Designing a minibinder against a WG repeat protein

The surface this binder covers is a largely hydrophobic patch, where a helical segment of the target lies beside strands and loops, with lysines along one edge. The target is a WG repeat-containing protein from Weeksellaceae, or possibly one domain of it, and the binder is a 64-residue design with three helices.

Target sequence: MEDFKIEVFRDEEIYYRKLGKLLYHGFFIVEKDKKFVITDEFFNVITKGMFDEIKPAFRNHFWGRLNEHWRLYNMENHTVGHYAFKFVDTFILDFANVSIDGTAFGFCNRKGNFVIEAQYGAGAYLGMNYFLISKGNEFAVIDKNENFIIPFSCGDAPTFSVVIQQILKNKKPLKEWLRL

Starting binder: MSEEELREVVSSLMEIFDDYMESGKSKDEFYDDLFEKLAHFNEEERQEALDRFGDKVNRSIRRR

Structure prediction before any mutation:
């Protein structure tokens, strides 16, 4: 493993350019020669090798890509979970949108286990255990038990606010809201 | 509605959300609290408030 501290002093812009912000308290993502490592706040390399790409995952964890596959790592450079993914997203709270094969997506938890099995197009976690999923040009929203909150339909992807509005309308019809 | 009024409403909605996230409240209680805060606004005002609320929730959950 090369000593990235020497290369960093050569050019601070290269050191932080693309990933050049502190992603997690006390850790930096550092690029050298189109490869990536993680350093501590003193620029000691903590990864055992270099990755083709590094993405933030959640606190004290990162996604590392090797040979077209992503794995979840902790800051002790141990893999978390058993899956290698073709596609990963940053965690939003407890969940990340992931795909093993690059075509079927699901959601994994912080232990790297699926909570929504890989069966949909690309999606996003919306919060409060609501999951945006897709199929072709259609979007839907499901809960953690895969109950549909918003069925598949064409148009813009539902946002968190759309989900909340739908639930409020179902709970109390608009005609029962106070007149303004 | 004024921008000041909108900010006050959205702040109240965020307090309800933060309380839900930190408490043992049910989703039903959360939705009831939201409904009470929004009940006297017209549809356009509710939409505007909920859109901004949703943006703030997104930012909040991405920071955690």
């Amino acid at each position: 493993m090369e000593d990235f501290k020497i290369e960093v002093f050569r050019d601070e812009e290269i050191y932080y350019r693309k990933l050049g912000k502190l992603l997690y308290h006390g850790f930096f993502i550092v690029e050298k020669d189109k490869k990536f490592v993680i350093t501590d706040e003193f620029f000691n390399v903590i990864t055992k090798g270099m990755f083709d790409e590094i993405k933030p995952a959640f606190r004290n964890h990162f996604w590392g890509r090797l040979n077209e596959h992503w794995r979840l790592y902790n800051m002790e450079n141990h893999t978390v979970g058993h899956y290698a993914f073709k596609f990963v997203d940053t965690f939003i709270l407890d969940f990340a949108n992931v795909s093993i094969d690059g075509t079927a997506f699901g959601f994994c938890n912080r232990k790297g286990n699926f909570v929504i099995e890989a069966q949909y197009g690309a999606g996003a976690y919306l919060g409060m255990n609501y999951f945006l999923i897709s199929k072709g040009n259609e979007f839907a929203v499901i809960d953690k038990n895969e109950n549909f909150i918003i069925p598949f339909s064409c148009g813009d992807a539902p946002t968190f606010s759309v989900v909340i509005q739908q639930i409020l309308k179902n709970k109390k019809p608009l005609k029962e809201w106070l007149r303004l | 509605m004024s921008e000041e009024e909108l900010r006050e409403v959205v702040s109240s909605l965020m307090e309800i959300f933060d309380d839900y996230m930190e408490s043992g409240k049910s989703k039903d209680e959360f939705y009831d609290d939201l409904f009470e805060k929004l009940a006297h606004f017209n549809e356009e005002e509710r939409q505007e408030a909920l859109d901004r609320f949703g943006d703030k929730v997104n930012r909040s959950i991405r920071r955690r």

All structures and binding effects here are computed rather than measured, and they may be mistaken. Each mutant is built from the best design so far, called the reference, and compared with it. Edits always refer to binder residues.

What is your best estimate: do F35R and L38F together strengthen, weaken or preserve modelled binding? Prediction: they weaken it greatly. In the starting binder, Phe35 and Leu38 of helix 2 both lie against the target's Trp177, and Phe35 also meets its Lys172. The mutant has no reliable placement on the target, so its contacts cannot be read, and neither edit can be singled out.

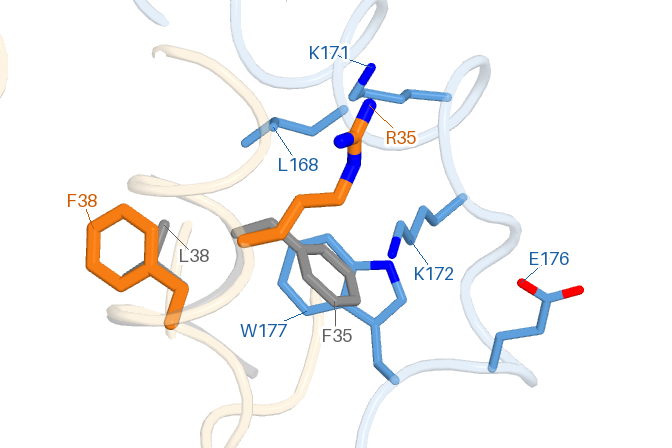
F35R and L38F, laid over the reference pose near Lys172 and Trp177, with old side chains gray, new ones orange and target residues blue. The close-ups each come from a single predicted structure, whose polar contacts are dashed; the description keeps to bonds found in a majority of the models.

In which direction do H40V and N42M push predicted binding? Prediction: sharply downward. Neither loop residue has a lasting contact with the target, yet the mutant's position becomes uncertain. The contacts offer no explanation, though two hydrophobic replacements might disturb the turn between helices.

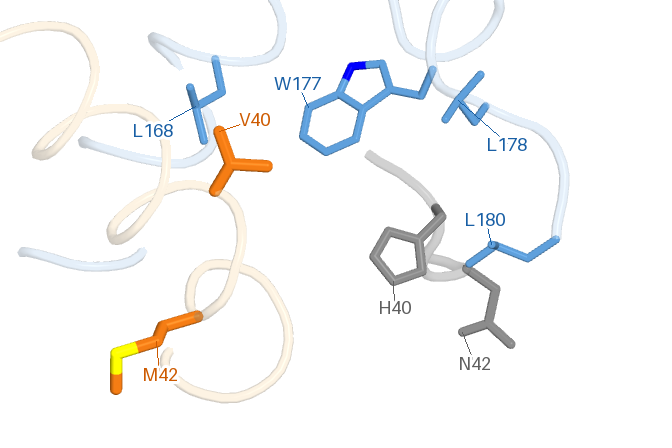
H40V and N42M, laid over the reference pose near the target's Trp177, Leu178 and Leu180.

Is the L50S mutant expected to be a stronger binder? Prediction: no, it is far weaker. Leu50, in binder helix 3, rests against the target's Gln165. With serine there, no dependable complex emerges, which suggests that a small polar group cannot replace leucine's hydrophobic bulk.

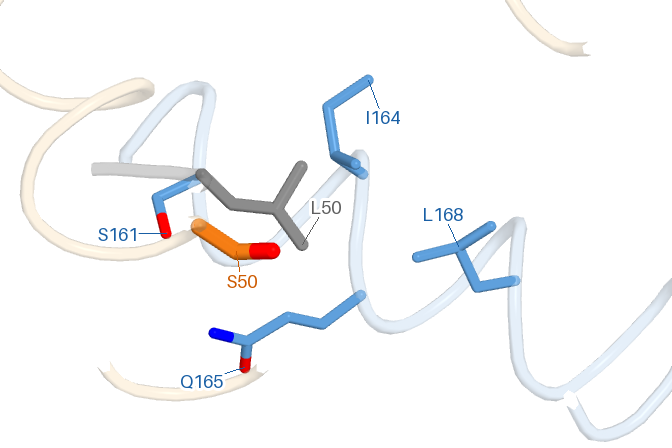
L50S beside the target's Ile164, Gln165 and Leu168.

Would you expect F17Y, F35E and F53Y to strengthen, weaken or preserve modelled binding? Prediction: they weaken it severely. The binder's Phe17 meets target Met128, Phe35 meets target Lys172 and Trp177, and Phe53 grazes target Phe160. All three positions become more polar, plausibly a poor match for this surface, but the mutant's placement is too uncertain to say which matters.

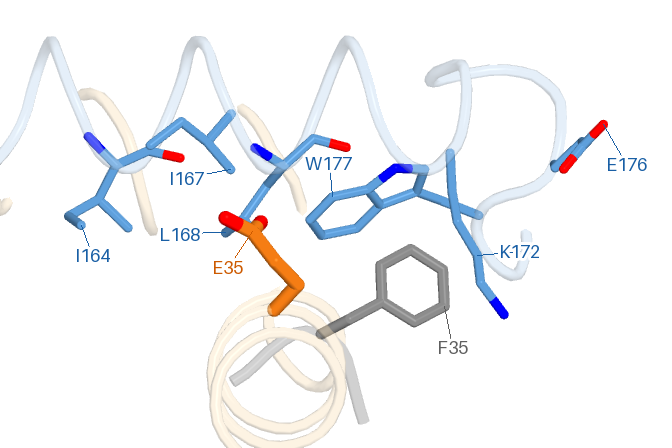
F35E, laid over the reference pose near the target's Leu168, Lys172 and Trp177.

Which way do F17W and Y31F move predicted binding? Prediction: strongly upward, and this mutant becomes the reference. In binder helix 1, Trp17 keeps the contact with target Met128 using a larger ring. In helix 2, Phe31 gives up tyrosine's hydrogen bond to target Tyr130, stays against Met128, Ile164, Ile167 and Lys171, and adds Leu168. Such greasy surroundings may suit a ring without a hydroxyl, although the two edits share the credit.

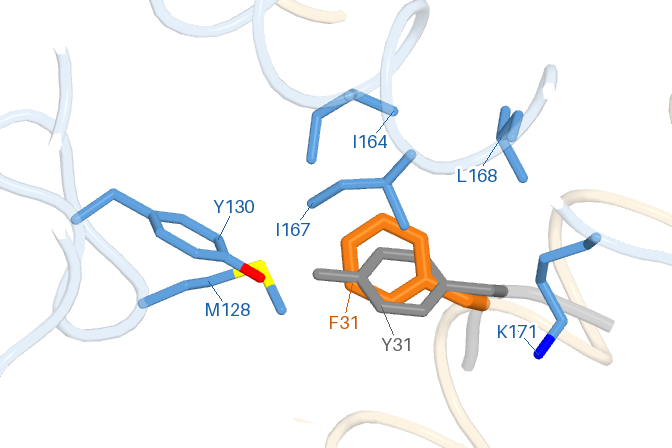
Y31F among the target's Met128, Tyr130, Ile164, Ile167, Leu168 and Lys171.

Does N58Y make a stronger binder in the model? Prediction: no, a much weaker one. Asn58 in binder helix 3 only brushes the target's Phe160, whereas tyrosine lies against both Phe160 and Leu126. The added contact does not account for the loss, so touching more of the target is no guarantee of improvement.

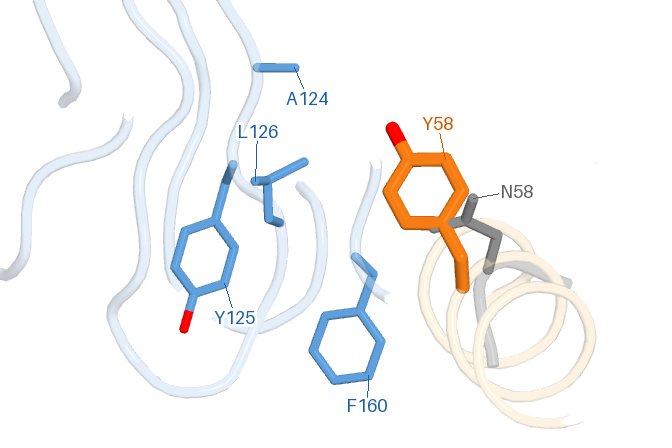
N58Y near the target's Tyr125, Leu126 and Phe160.

By your estimate, do F30I and I61D strengthen, weaken or preserve predicted binding? Prediction: they weaken it greatly. The binder's Phe30 sits against target Met128, and its Ile61 against target Ile92 and Leu93. The mutant finds no convincing position. Losing a ring could hurt, as could placing a charge beside two hydrophobic side chains.

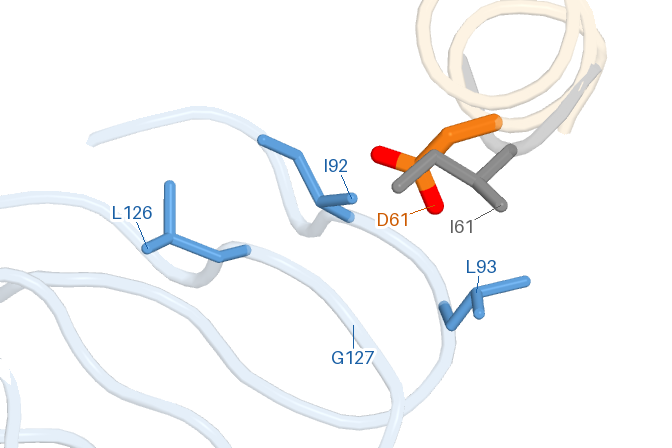
I61D, laid over the reference pose near the target's Ile92 and Leu93.

In which direction does I61M push modelled binding? Prediction: upward, and the edit is carried forward. Near the end of binder helix 3, methionine retains isoleucine's contacts with the target's Ile92 and Leu93 and also reaches Leu126 and Gly127. A longer, flexible hydrophobic chain seems able to span the gap from loop to strand.

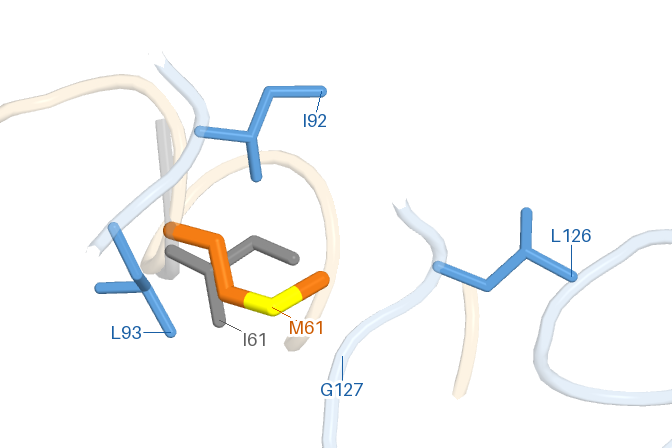
I61M with the target's Ile92, Leu93, Leu126 and Gly127.

Is the Y20F mutant predicted to bind more strongly? Prediction: no, it is weaker. Either ring at this position in binder helix 1 touches the target's Met128, so the contacts leave the result unexplained. Removing a tyrosine hydroxyl is evidently not a general recipe.

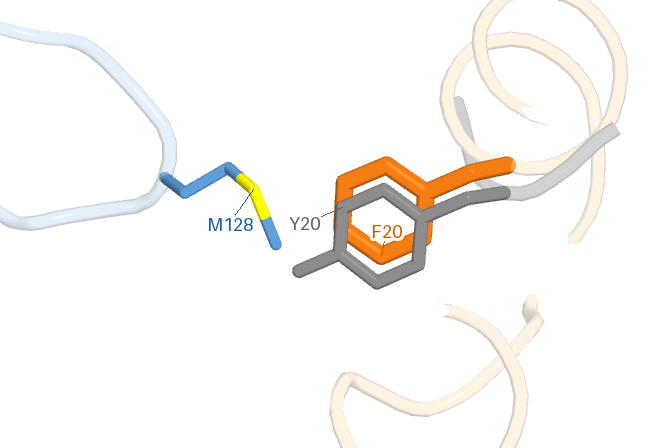
Y20F beside the target's Met128.

Do you expect K27N and R64E to strengthen, weaken or preserve computed binding? Prediction: they strengthen it, and both join the reference. In binder helix 2, Asn27 keeps lysine's hydrogen bond to the backbone of target Met128 and forms one to Tyr130. At the binder's tail, Glu64 still touches target Leu93 but no longer holds a positive charge near target Arg110. Binder Phe31 also gains contact with Tyr130, and Leu34 with Leu168. Better hydrogen bonding, relief of repulsion or both could be responsible.

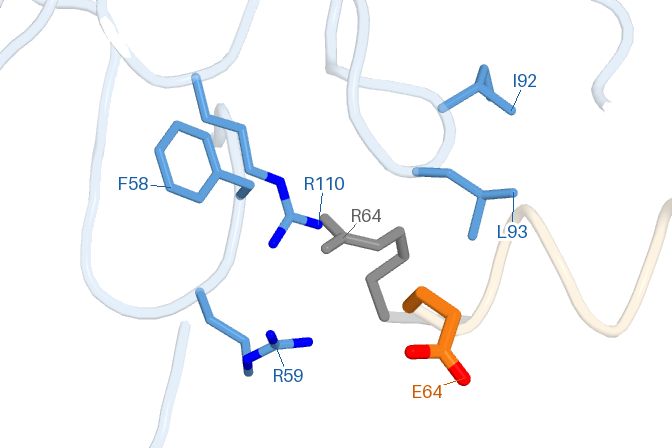
R64E near the target's Ile92, Leu93 and Arg110.

Where do L38M and M61F take predicted binding? Prediction: downward. The binder's Leu38 only skims target Leu168, and methionine there makes no lasting contact. Phe61 keeps the target's Ile92, Leu93 and Gly127 but loses Leu126, perhaps because a rigid ring follows the surface less well. A new contact between binder Phe35 and target Pro173 apparently fails to compensate.

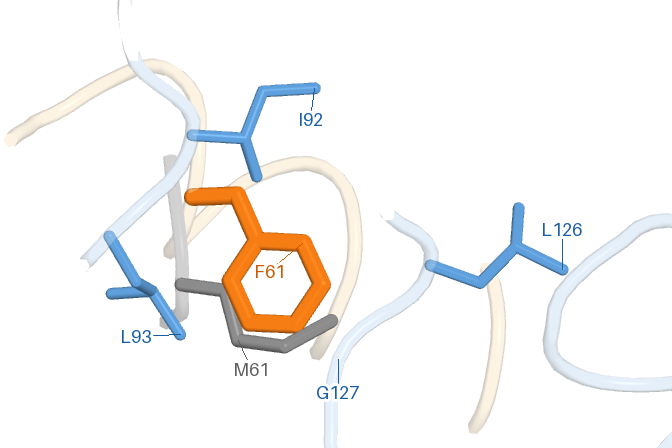
M61F with the target's Ile92, Leu93, Leu126 and Gly127.

Do R46Y and L50S give a stronger binder in the model? Prediction: no, a far weaker one. Replacing Arg46 in binder helix 3 removes a positive charge near target Lys172, but Leu50, now against target Gln165 and Leu168, is lost too. The mutant cannot be placed reliably. Since L50S was damaging alone, it is the likelier cause.

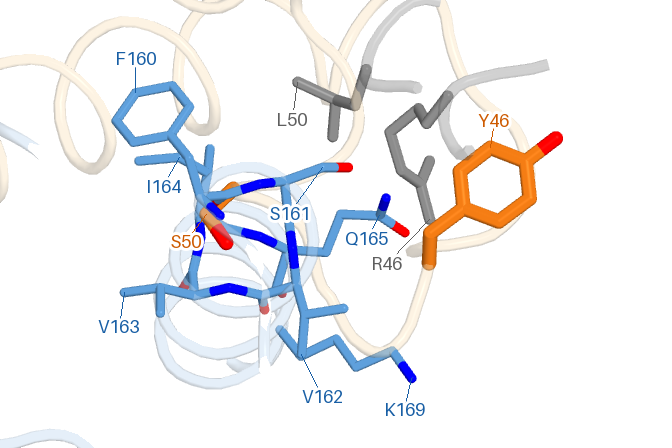
R46Y and L50S, laid over the reference pose near the target's Ile164, Gln165 and Lys169.

What is your estimate for F35E with V57F: is modelled binding strengthened, weakened or preserved? Prediction: greatly weakened. Binder Phe35 lies along the target's Leu168, Lys171 and Lys172, while glutamate merely grazes Leu168 and forms no salt bridge. Phe57 meets target Phe160 as valine did. Elsewhere, binder Trp17 loses Phe160, Asn27 its bond to Tyr130, and Met61 its reach to Leu126. The larger residue at 57 may be prying the surfaces apart, though it is not tested alone.

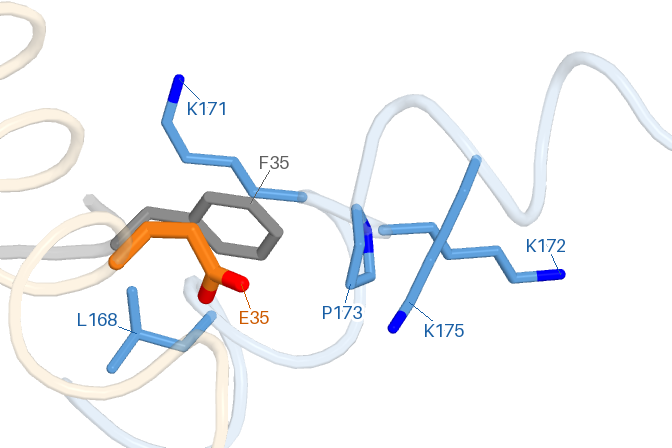
F35E near the target's Leu168, Lys171 and Lys172.

In which direction do F35R and A39I push predicted binding? Prediction: nowhere much, so the reference stays. Binder Arg35 keeps contact with target Lys172 but brings a like charge near Lys171. Ile39 lightly touches the target's Lys172 and Trp177, where alanine had no lasting contact, and binder Asp28 gains a salt bridge to Lys171. Gains and losses may cancel, and a ring at 35 appears dispensable in this setting.

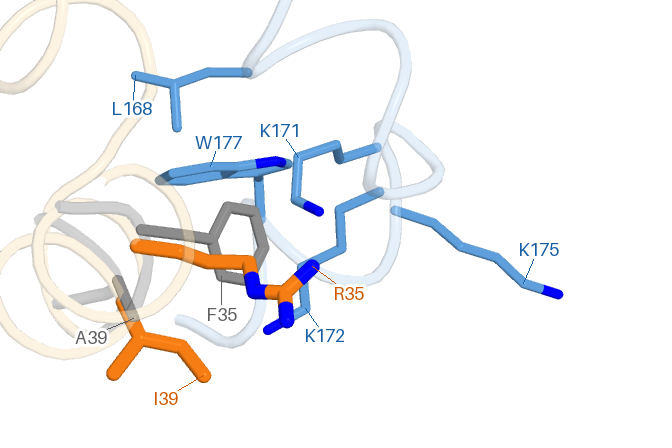
F35R and A39I near the target's Lys171, Lys172 and Trp177.

Is the mutant with F30P, E43R and V57I expected to bind more strongly? Prediction: no, far more weakly. In the reference, binder Phe30 meets target Met128, Glu43 brushes Lys169, and Val57 meets Phe160. No trustworthy arrangement emerges for the mutant. Proline within helix 2 is a natural suspect because it breaks backbone hydrogen bonding, but the charge reversal and the added bulk could contribute.

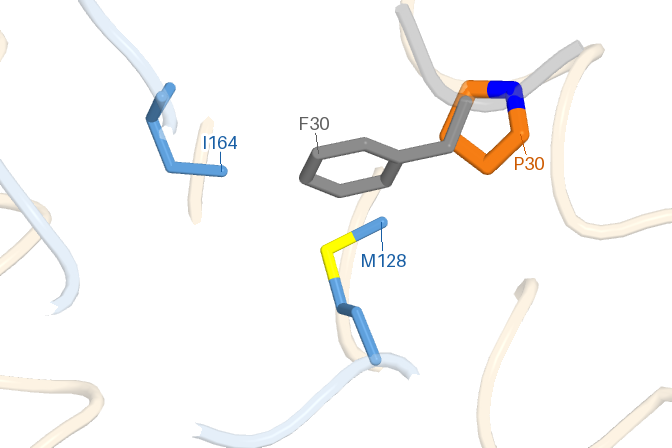
F30P, laid over the reference pose near the target's Met128 and Ile164.

Would you estimate that F41Y, V57A and N58Y strengthen, weaken or preserve modelled binding? Prediction: they strengthen it, and all three are carried forward. Binder loop position 41 has no lasting target contact with either ring. Ala57 still touches target Phe160, while Tyr58 lies against Ile92, Leu126 and Phe160 and hydrogen-bonds to the backbone of Tyr125. Binder Met61 trades Ile92 for Phe160. N58Y alone fared badly, so context seems decisive: shrinking residue 57 may let the tyrosine settle, although other edits, including I61M, have also arrived since.

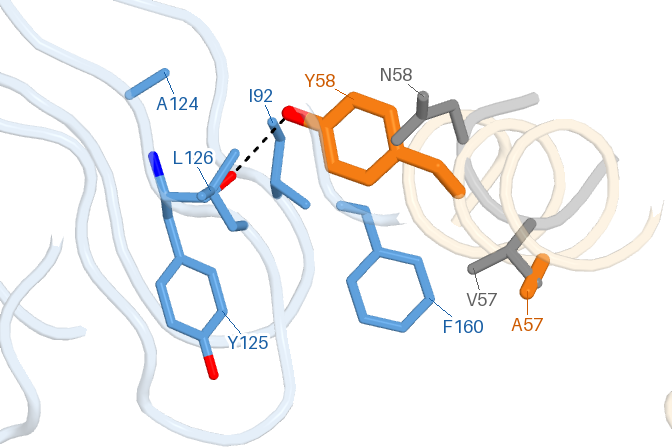
V57A and N58Y with the target's Ile92, Tyr125, Leu126 and Phe160.

Which way do F30I and L50M push computed binding? Prediction: steeply downward. Binder Ile30 hardly reaches target Met128, which phenylalanine rested against. Met50 keeps the target's Gln165 and Leu168 and adds Ile164, yet binder Ala57 loses Phe160 and Tyr58 loses its bond to Tyr125. Either edit might shift how the helices sit.

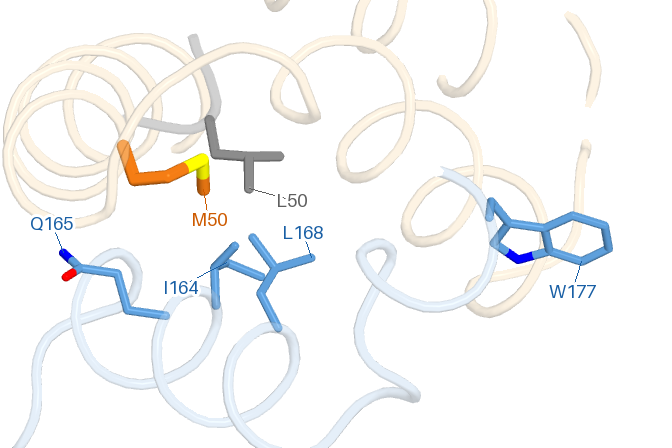
L50M beside the target's Ile164, Gln165 and Leu168.

Do F31Q and L50I make a stronger predicted binder? Prediction: no, a much weaker one. Binder Gln31 hydrogen-bonds to target Tyr130 and keeps Ile167 and Lys171, but gives up Met128, Ile164 and Leu168. Ile50 swaps Leu168 for Ile164. Binder Asn27 also loses its bond to Tyr130, and Arg62 its contact with Ile92. The new hydrogen bond seems poor payment for so much hydrophobic contact, though neither edit is isolated.

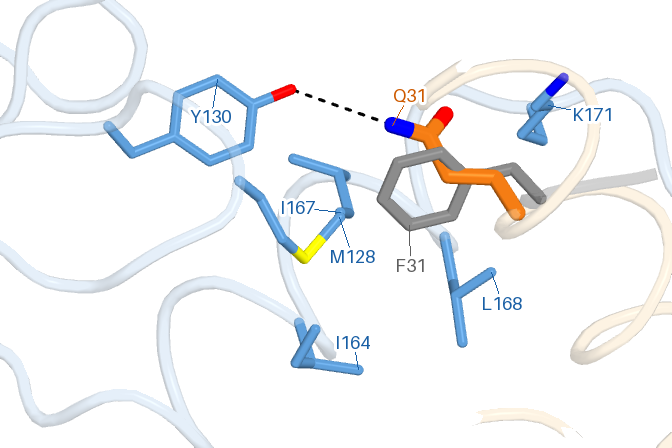
F31Q among the target's Met128, Tyr130, Ile164, Ile167, Leu168 and Lys171.

The best design overall carries F17W, K27N, Y31F, F41Y, V57A, N58Y, I61M and R64E. It is predicted to bind far better than the start, with a confidently modelled interface.

Final binder: MSEEELREVVSSLMEIWDDYMESGKSNDEFFDDLFEKLAHYNEEERQEALDRFGDKAYRSMRRE

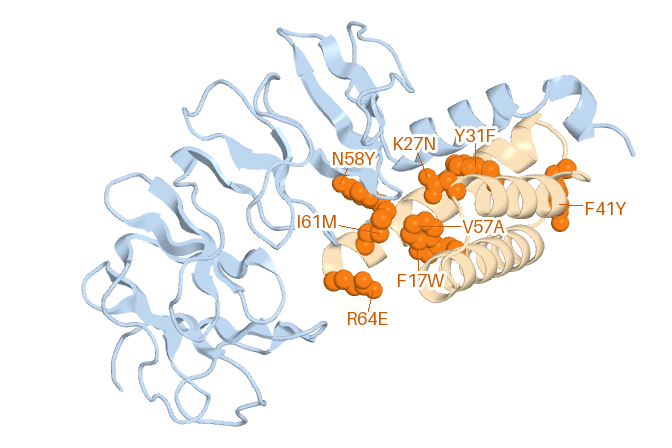
The whole final complex, with the target pale blue, the binder pale orange and side chains that differ from the start as orange spheres.

What does this target want from a binder? The predictions favor aromatic side chains around its Met128, supplied by binder Trp17, Tyr20, Phe30 and Phe31, with Phe31 also covering the target's Ile164, Ile167 and Leu168. They favor leucine at binder position 50, against target Gln165 and Leu168, and flexible methionine at 61, by target Leu93 and Gly127. Tyrosine at 58 is favored only in context, here beside a small Ala57 at the target's Phe160.

Polar contacts complete the modelled interface: binder Asn27 bonds to target Tyr130 and the Met128 backbone, Asp32 pairs with Lys171, and Asp51 bonds to Ser161 and Gln165. The predictions argue against serine at binder position 50, phenylalanine at 20, and tyrosine at 58 without supporting changes. With less certainty, because these edits came in groups, they also discourage losing the rings at 30 and 31, enlarging 57, placing acids at 35 or 61, making the loop at 40 and 42 hydrophobic, and keeping a positive tail near the target's Arg110.